The target was a DNA-binding transcriptional regulator of the LysR family.

Target sequence: MPTRHIDLQDHRLRYLHLSHDKGSMRAAAEALGVATSSVSRQIARLEEELDIKLVRPDTHRISLTAAGEAAVDYYVERTRQHAQLVDRLDALRGLQQASTVIAIGEGLLGARAINSLQGFLHAHGAHKAEIISAPSLEVQRRVLADEAHLGVIFAPSATARLTRLYSLTQPLRMIVHRDSRLAARSTVSLEEVARESLVLPGADFRVRELADAACKDQPFAIVPTLTSNSLAVILDFVRSGMGATLLAELPIIDELKSGTFKALAIDCPAMNATDIQIVTRRGRTLDGLSRELATEMARAVRMAASA

Starting minibinder, 68 residues: GLSIDLEKLKGLSDEEVINAMDDFLAKNSPRLFALFFDMVPAWNDARDDGSDESALSLAERFKRKYLS

Structure prediction before any mutation:
């Protein structure tokens, strides 16, 4: 086949990307304020222009072909580079800095760390930052796709594509209510954890991956009684006395100090070496405000953990 | 000024040294915390590439550069 010149149209790629991001052409159409048929027509025109199918038919969900995935990946990267140019031109014109997007693993930061960050943002204008809460794997995805400038992730998987800006050791603990029969213990075995009634986050969280990995070669498994991605739901389960969870101490420092909860060490080396990391995409240059936010977030987290 | 007693850091692991520096600087100087924050990622990258520089050596470089 001879080499082809392809003249890609940003607006058609945008419709494909939004359909994928929202999960359906109908959801994308609702977000765009257009008819669903308009979205499907734009995607069909893109397929015609590229002479390849990008989507597979589905009654309720969009499914991308490999070519569709490549097109979405290209669009995401090009959009990132465009936003970087706009940010640099804004700085040259002396405009207020564009918003910094921070993606944080759901339930990682407690009130103390958040309160310190809020004080900093108040002094520098809160409209300059956006904080998104998400599962650990989604935080990593957003950082790598340049949908977030900074990420805060619990025990991220090693990858050459993230730069670790800061790391704070935060061992994974078994958290129980003070009235639990285990509350006087300082340490529990992995088998003892597996015997408890547990609430844990879903598979998109590193806590769940670590629990599963720890039991890989064991004659038992950690199987939660309840799965929830909400820290509030998790803590209510523990507070009710119905069971326990696995969590770092940072988000519950106040409850630990008050004695409402007890944190028990787990006799599992991998769970004692975990950390919370502040990350960016490898190769990203943070501007002045983004660097200041990363630094102050790191300081706020350190101060909260030392309190 | 602020002074750092590096003798307290001798014998500590690299992780322990970084944590001690972070704790001290976070409590005592946001400006110096930010400067140390800037140095650690490059040090980590060099270590991943085979450098044998200890965290204590990093702390000594920091002290010389910003506290002399």
């Amino acid at each position: 086949m001879p080499t082809r010149h392809i003249d890609l149209q940003d607006h058609r790629l945008r419709y494909l990307h939004l359909s994928h991001d929202k999960g359906s052409m109908r959801a994308a159409a609702e977000a765009l304020g257009v008819a669903t048929s308009s979205v499907s027509r734009q995607i069909a025109r893109l397929e015609e222009e590229l002479d390849i199918k990008l989507v597979r038919p589905d009654t309720h969900r969009i499914s991308l072909t490999a070519a569709g995935e490549a097109a979405v990946d290209y669009y995401v990267e090009r959009t990132r580079q465009h936003a970087q140019l706009v940010d640099r031109l804004d700085a040259l014109r002396g405009l207020q800095q564009a918003s910094t997007v921070i993606a944080i693993g759901e339930g990682l930061l407690g009130a103390r760390a958040i309160n310190s960050l809020q004080g900093f943002l108040h002094a520098h204008g809160a409209h300059k930052a956006e904080i998104i809460s998400a599962p650990s794997l989604e935080v990593q995805r957003r950082v790598l796709a340049d949908e977030a400038h900074l990420g805060v992730i619990f025990a991220p998987s090693a990858t050459a594509r993230l730069t670790r800006l800061y790391s704070l050791t935060q061992p994974l603990r078994m958290i129980v209510h003070r009235d639990s029969r285990l509350a006087a213990r300082s340490t529990v075995s992995l088998e003892e954890v597996a015997r408890e009634s547990l609430v844990l986050p879903g598979a998109d969280f590193r806590v769940r991956e670590l629990a599963d990995a720890a039991c890989k070669d064991q004659p038992f498994a950690i199987v939660p009684t309840l799965t929830s991605n909400s820290l509030a739901v998790i803590l209510d389960f523990v507070r009710s006395g119905m069971g326990a969870t696995l969590l770092a101490e940072l988000p519950i420092i106040d409850e630990l100090k008050s004695g409402t909860f007890k944190a028990l060490a787990i006799d599992c080396p991998a769970m004692n070496a975990t950390d919370i990391q502040i990350v960016t995409r490898r190769g990203r240059t943070l501007d002045g405000l983004s660097r200041e936010l990363a630094t102050e977030m790191a300081r706020a987290v350190r101060m909260a953990a030392s309190a | 000024g602020l002074s750092i007693d590096l003798e307290k850091l001798k014998g500590l692991s690299d992780e322990e040294v970084i944590n001690a520096m972070d704790d001290f600087l976070a409590k005592n100087s946001p400006r110096l915390f930010a400067l140390f924050f800037d140095m650690v990622p490059a040090w980590n990258d060099a270590r991943d590439d085979g450098s044998d520089e200890s965290a204590l050596s990093l702390a000594e470089r920091f002290k010389r550069k910003y506290l002399s």

Every structure and outcome here reflects how a predictive model saw the interface, and none was measured in a lab.

## Mutant 1: Phe33→Met

The edit Phe33→Met replaced a ring in the binder's second helix that had rested against Tyr166, Ala298 and Arg299 of the target. Predicted binding was far weaker than for the starting design, which remained the template. The mutant could not be placed on the target with confidence, so there were no new contacts to inspect. Methionine is hydrophobic but narrow and flexible, and it probably could not stand in for the flat, rigid face of a phenyl ring.

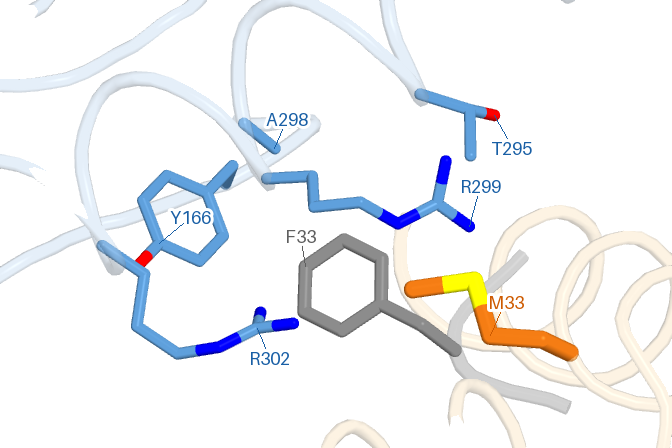
Phe33→Met, with the old side chain in gray, the new one in orange, and target residues Tyr166, Thr295, Ala298, Arg299 and Arg302 in blue. Each close-up shows one of several predicted models, with close polar atoms joined by dashes; the discussion ignores those that don't recur across predictions.

## Mutant 2: Phe33→Leu

Phe33→Leu put a branched aliphatic side chain in place of the same ring, next to the target's Tyr166, Ala298 and Arg299. This mutant was predicted to bind much worse, and the template kept Phe33. Again, no reliable binding mode emerged. Taken with the methionine result, this suggested that hydrophobicity alone was not enough, and that the site depended on the particular size and shape of phenylalanine.

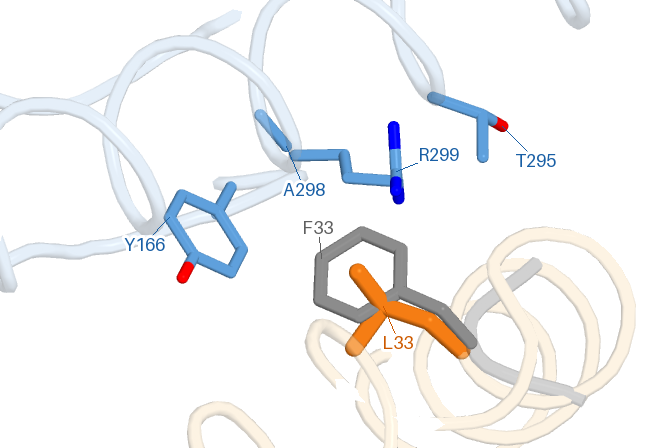
Phe33→Leu, superimposed on the template's pose, with target residues Tyr166, Thr295, Ala298 and Arg299.

## Mutant 3: Pro41→Ser

Further along the second helix, Pro41 lay against the target's Leu165, and Pro41→Ser made that position small and polar. The modelled interaction was essentially unchanged, and the edit was not carried forward. Ser41 had no consistent partner on the target, so the proline's contact with Leu165 appeared to be dispensable.

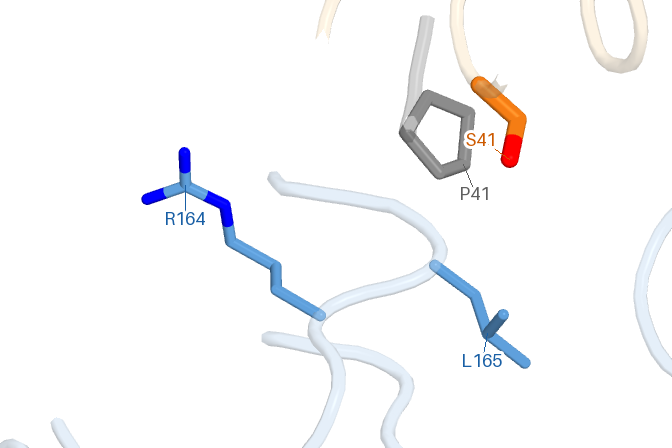
Pro41→Ser beside target residues Arg164 and Leu165.

## Mutant 4: Pro30→Asn

Pro30→Asn changed a proline early in the second helix, where it leaned on the target's Arg299. The edit was computed to be highly unfavorable and was dropped. The resulting complex was too uncertain for its contacts to be read. Proline restricts the backbone and often suits the beginning of a helix, so it may have been positioning this helix as well as offering a nonpolar surface to the arginine's hydrocarbon stem.

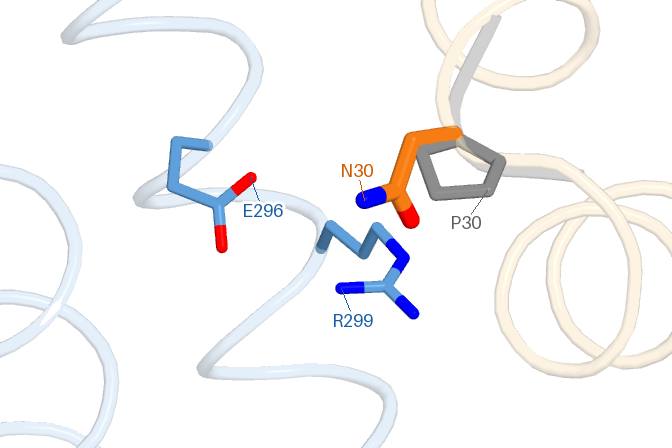
Pro30→Asn, overlaid on the template's pose, near target residues Glu296 and Arg299.

## Mutant 5: Phe37→Val

Phe37→Val shortened a binder side chain that spanned two parts of the target: Leu165 and Tyr166 on a strand, and Ala294, Thr295 and Ala298 on a helix. The mutant was inferior by the score, so Phe37 stayed. Val37 reached only Tyr166 and Thr295, and the binder settled into a different position. Valine was probably too small to fill the space between strand and helix, and its beta branching is also a poor match for a helical backbone.

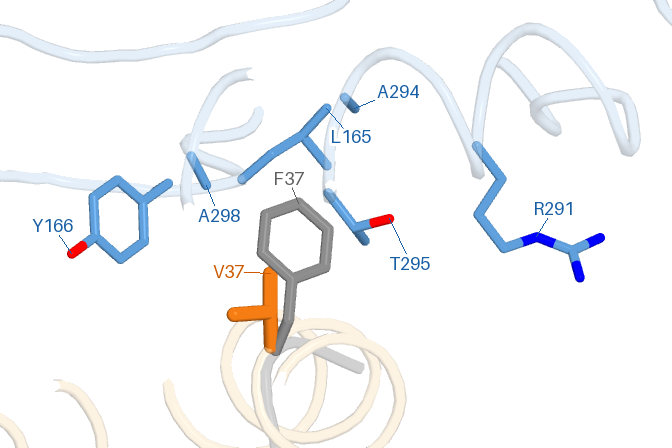
Phe37→Val among target residues Leu165, Tyr166, Arg291, Ala294, Thr295 and Ala298.

## Mutant 6: Asp22→Phe

In the binder's first helix, Asp22 touched the target's Tyr166 and Arg302 and formed a salt bridge with the arginine. Asp22→Phe exchanged that charge for an aromatic ring. Predicted binding was stronger, and this mutant became the template.

Phe22 sat against Tyr166 and gave up Arg302. Elsewhere, the binder's Asn44 gained packing and a backbone hydrogen bond with target Arg164, and its Asp45 gained a hydrogen bond to target Thr163. Binder residues Lys27, Phe33 and Ala34 lost their packing against Met303, Tyr166 and Thr295, respectively. A ring beside the tyrosine was plausibly worth more than the salt bridge, though the rearranged contacts may have contributed.

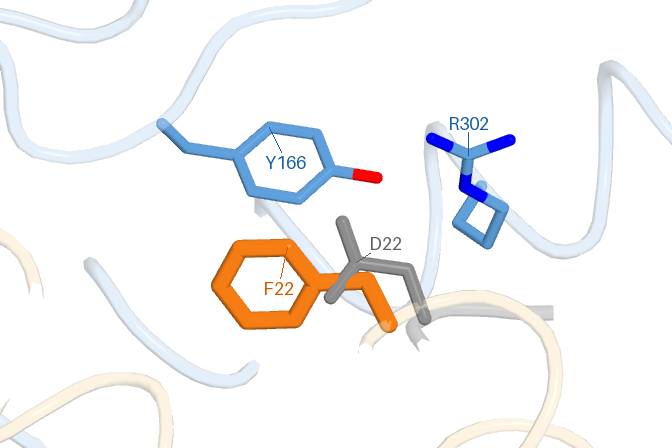
Asp22→Phe with target residues Tyr166 and Arg302.

## Mutant 7: Pro41→Asp

Pro41→Asp introduced a negative charge where the binder's proline met the target's Leu165. The modelled interaction got much weaker, and the template was retained. Asp41 formed a salt bridge with target Arg291, but the binder moved: its Phe33 left target Thr295, and its Asn44 lost its hydrogen bonds to target Arg164. Because serine had been tolerated here, removing the proline was unlikely to be the whole problem. More likely, the carboxylate was ill suited to sit beside a leucine and drew the helix toward Arg291 at the expense of other contacts.

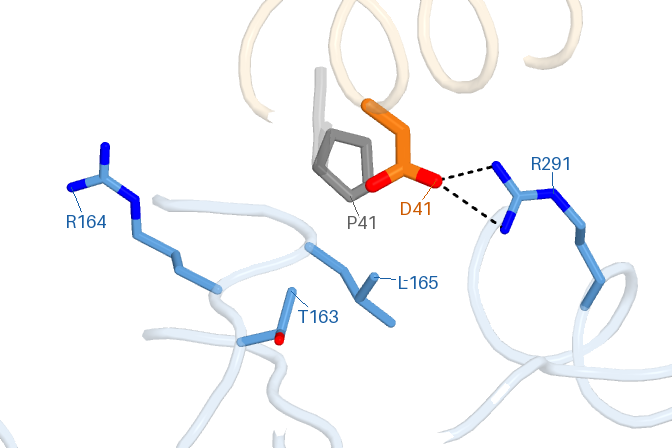
Pro41→Asp with target residues Thr163, Arg164, Leu165 and Arg291.

## Mutant 8: Arg47→Lys

Arg47→Lys swapped one basic residue for another at a second-helix position that had no lasting contact with the target. By the score, mutant and template were about level, and Arg47 was kept. Lys47 did not engage the target either, which fitted a conservative edit outside the contact surface.

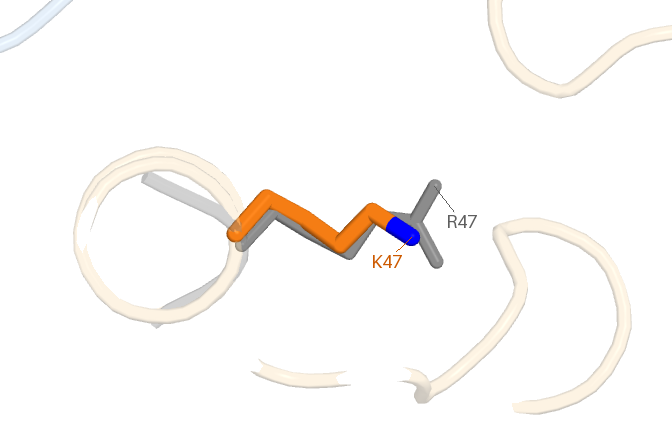
Arg47→Lys, with no target residue near enough to be shown.

## Mutant 9: Asn19→Asp

Asn19, in the binder's first helix, only grazed the target's Ser167, Thr169 and Arg302. Asn19→Asp preserved its shape while adding a negative charge. The mutant was predicted to bind better and took over as the template, now carrying Asp19 and Phe22. Asp19 brushed the same residues just as lightly, so the contacts did not explain the gain. Electrostatic attraction to Arg302, which does not require close contact, was one possible reason.

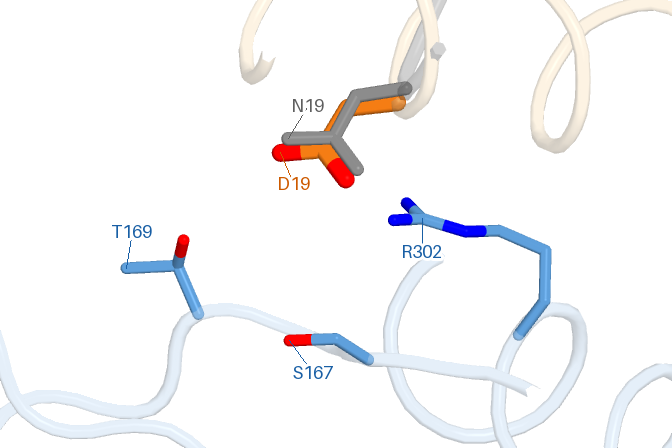
Asn19→Asp near target residues Ser167, Thr169 and Arg302.

## Mutant 10: Lys27→Pro

Lys27→Pro altered a residue late in the first helix that made only glancing contact with the target's Met303 and Ser306. The edit was computed to be unfavorable and was left out. Pro27 nestled against Met303, and binder Ala26 gained a backbone hydrogen bond to target Arg299, while binder Asp23 lost its hydrogen bond to Ser306. That exchange did not clearly account for the result. Proline lacks the amide hydrogen needed for helical hydrogen bonding, so strain in the binder's own helix may have been the cost.

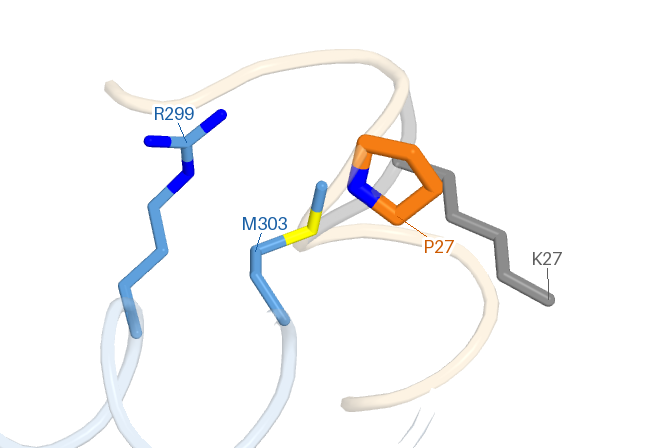
Lys27→Pro, with the template superimposed on the mutant's pose, beside target residues Arg299 and Met303.

## Mutant 11: Asp48→Asn

The binder's Asp48 formed a salt bridge from the second helix to the target's Arg164, and Asp48→Asn replaced it with a neutral residue of similar shape. Predicted binding became far weaker, so the template kept its aspartate. Asn48 found no stable target contact. Binder Asp23 also lost its salt bridge with target Arg302, although binder Ala26 gained the backbone hydrogen bond to Arg299. With size nearly constant, the result pointed to the charge at position 48 as an anchor for this end of the helix.

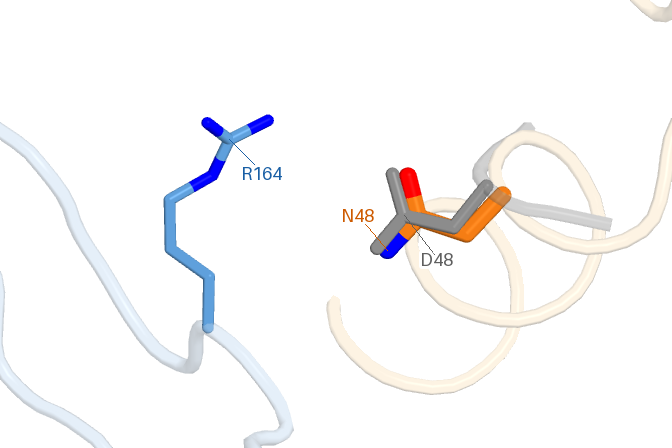
Asp48→Asn and target residue Arg164.

## Mutant 12: Phe22→Asp

Phe22→Asp restored the original residue in place of the ring lying against the target's Tyr166, this time with Asp19 present. The mutant was markedly inferior by the score, and Phe22 remained.

Asp22 hydrogen bonded to Tyr166 and touched both it and Arg302, and the binder shifted. Some starting contacts returned, linking binder Ala26, Lys27 and Phe33 to target Arg299, Met303 and Tyr166, respectively. However, binder Asp23 let go of Arg302, and Asn44 lost its bond to the backbone of target Arg164. The reversal supported the value of a ring at position 22, and crowding aspartates at 19, 22 and 23 may have added a penalty.

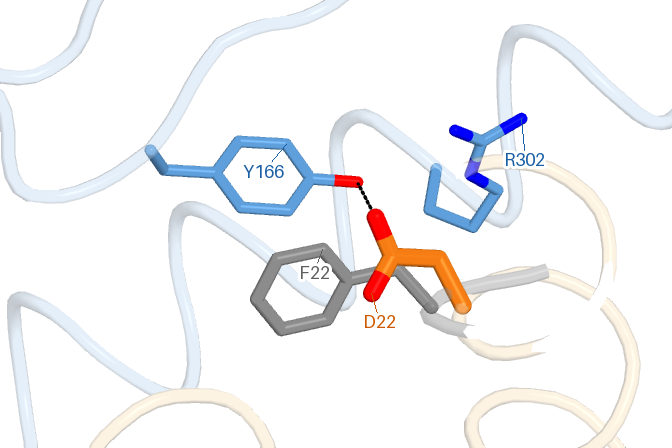
Phe22→Asp with target residues Tyr166 and Arg302.

## Mutant 13: Asp23→Ala

Asp23→Ala trimmed a first-helix residue that lay against the target's Arg302, formed a salt bridge with it, and hydrogen bonded to Ser306. The modelled interaction got stronger, and the edit joined the template. Ala23 still touched Arg302. Binder Ala26 gained its backbone hydrogen bond to Arg299, while binder Glu15 lost a hydrogen bond to target Thr169. Alanine favors helices and is easier to bury than aspartate, and nearby Asp19 may have made a second acidic partner for Arg302 unnecessary.

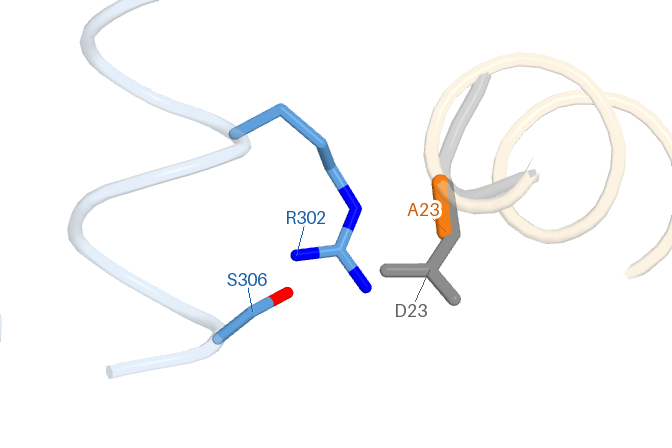
Asp23→Ala beside target residues Arg302 and Ser306.

## Mutant 14: Phe33→Trp

Phe33→Trp enlarged the binder ring that now sat against the target's Thr295, Ala298 and Arg299. This mutant was predicted to bind far worse and was set aside. Trp33 kept those partners and added Tyr166, but the binder was displaced: its Ala23 lost target Arg302, and its Ala26 lost both Arg302 and Met303. The bulkier indole probably acted as a wedge, gaining local contact while prying the first helix away.

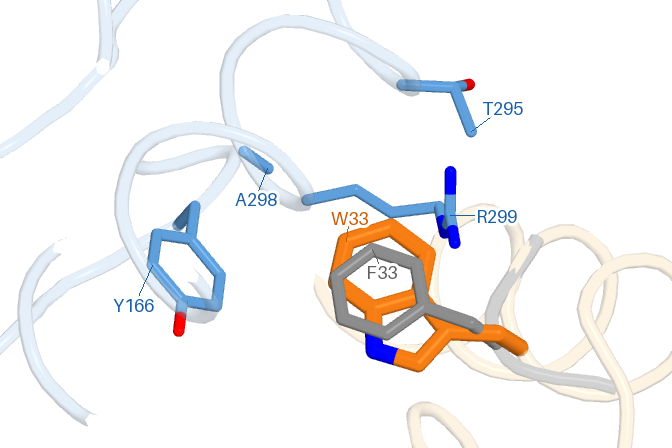
Phe33→Trp among target residues Tyr166, Thr295, Ala298 and Arg299.

## The final design and what the target wanted

The best design was mutant 13, which combined Asn19→Asp, Asp22→Phe and Asp23→Ala. It was predicted to bind far better than the starting design, and its interface was modelled with confidence.

Final sequence: GLSIDLEKLKGLSDEEVIDAMFAFLAKNSPRLFALFFDMVPAWNDARDDGSDESALSLAERFKRKYLS

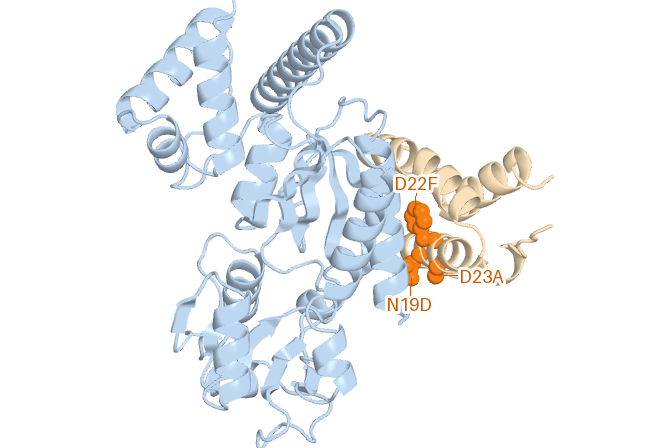
The whole final complex, with the target in pale blue, the binder in pale orange, and the side chains changed from the start as orange spheres.

The predictions favored a closely fitted aromatic core. The binder's Phe37 bridged the target's strand and helix, Phe33 lay against Thr295, Ala298 and Arg299, and Phe22 covered Tyr166. Beside this core they favored compact binder residues, with Pro30 against target Arg299, Ala23 against Arg302, and Ala26 against Arg302 and Met303.

Around the edge, the favored design met the target's arginines with acids. Binder Asp48 paired with Arg164, and in the final complex Asp19 formed a salt bridge with Arg302. Binder Asp38 paired with Arg291, Asp45 and Asp49 paired with Arg282, and Asn44 hydrogen bonded to Arg164, although these latter binder positions were never edited.

The predictions argued against aliphatic or larger side chains at 33, shrinking 37, replacing Pro30 with asparagine, neutralizing 48, and placing proline at 27. They also did not reward every salt bridge: aspartate could reach a target arginine from 22, 23 or 41, yet a nonpolar residue was preferred at each.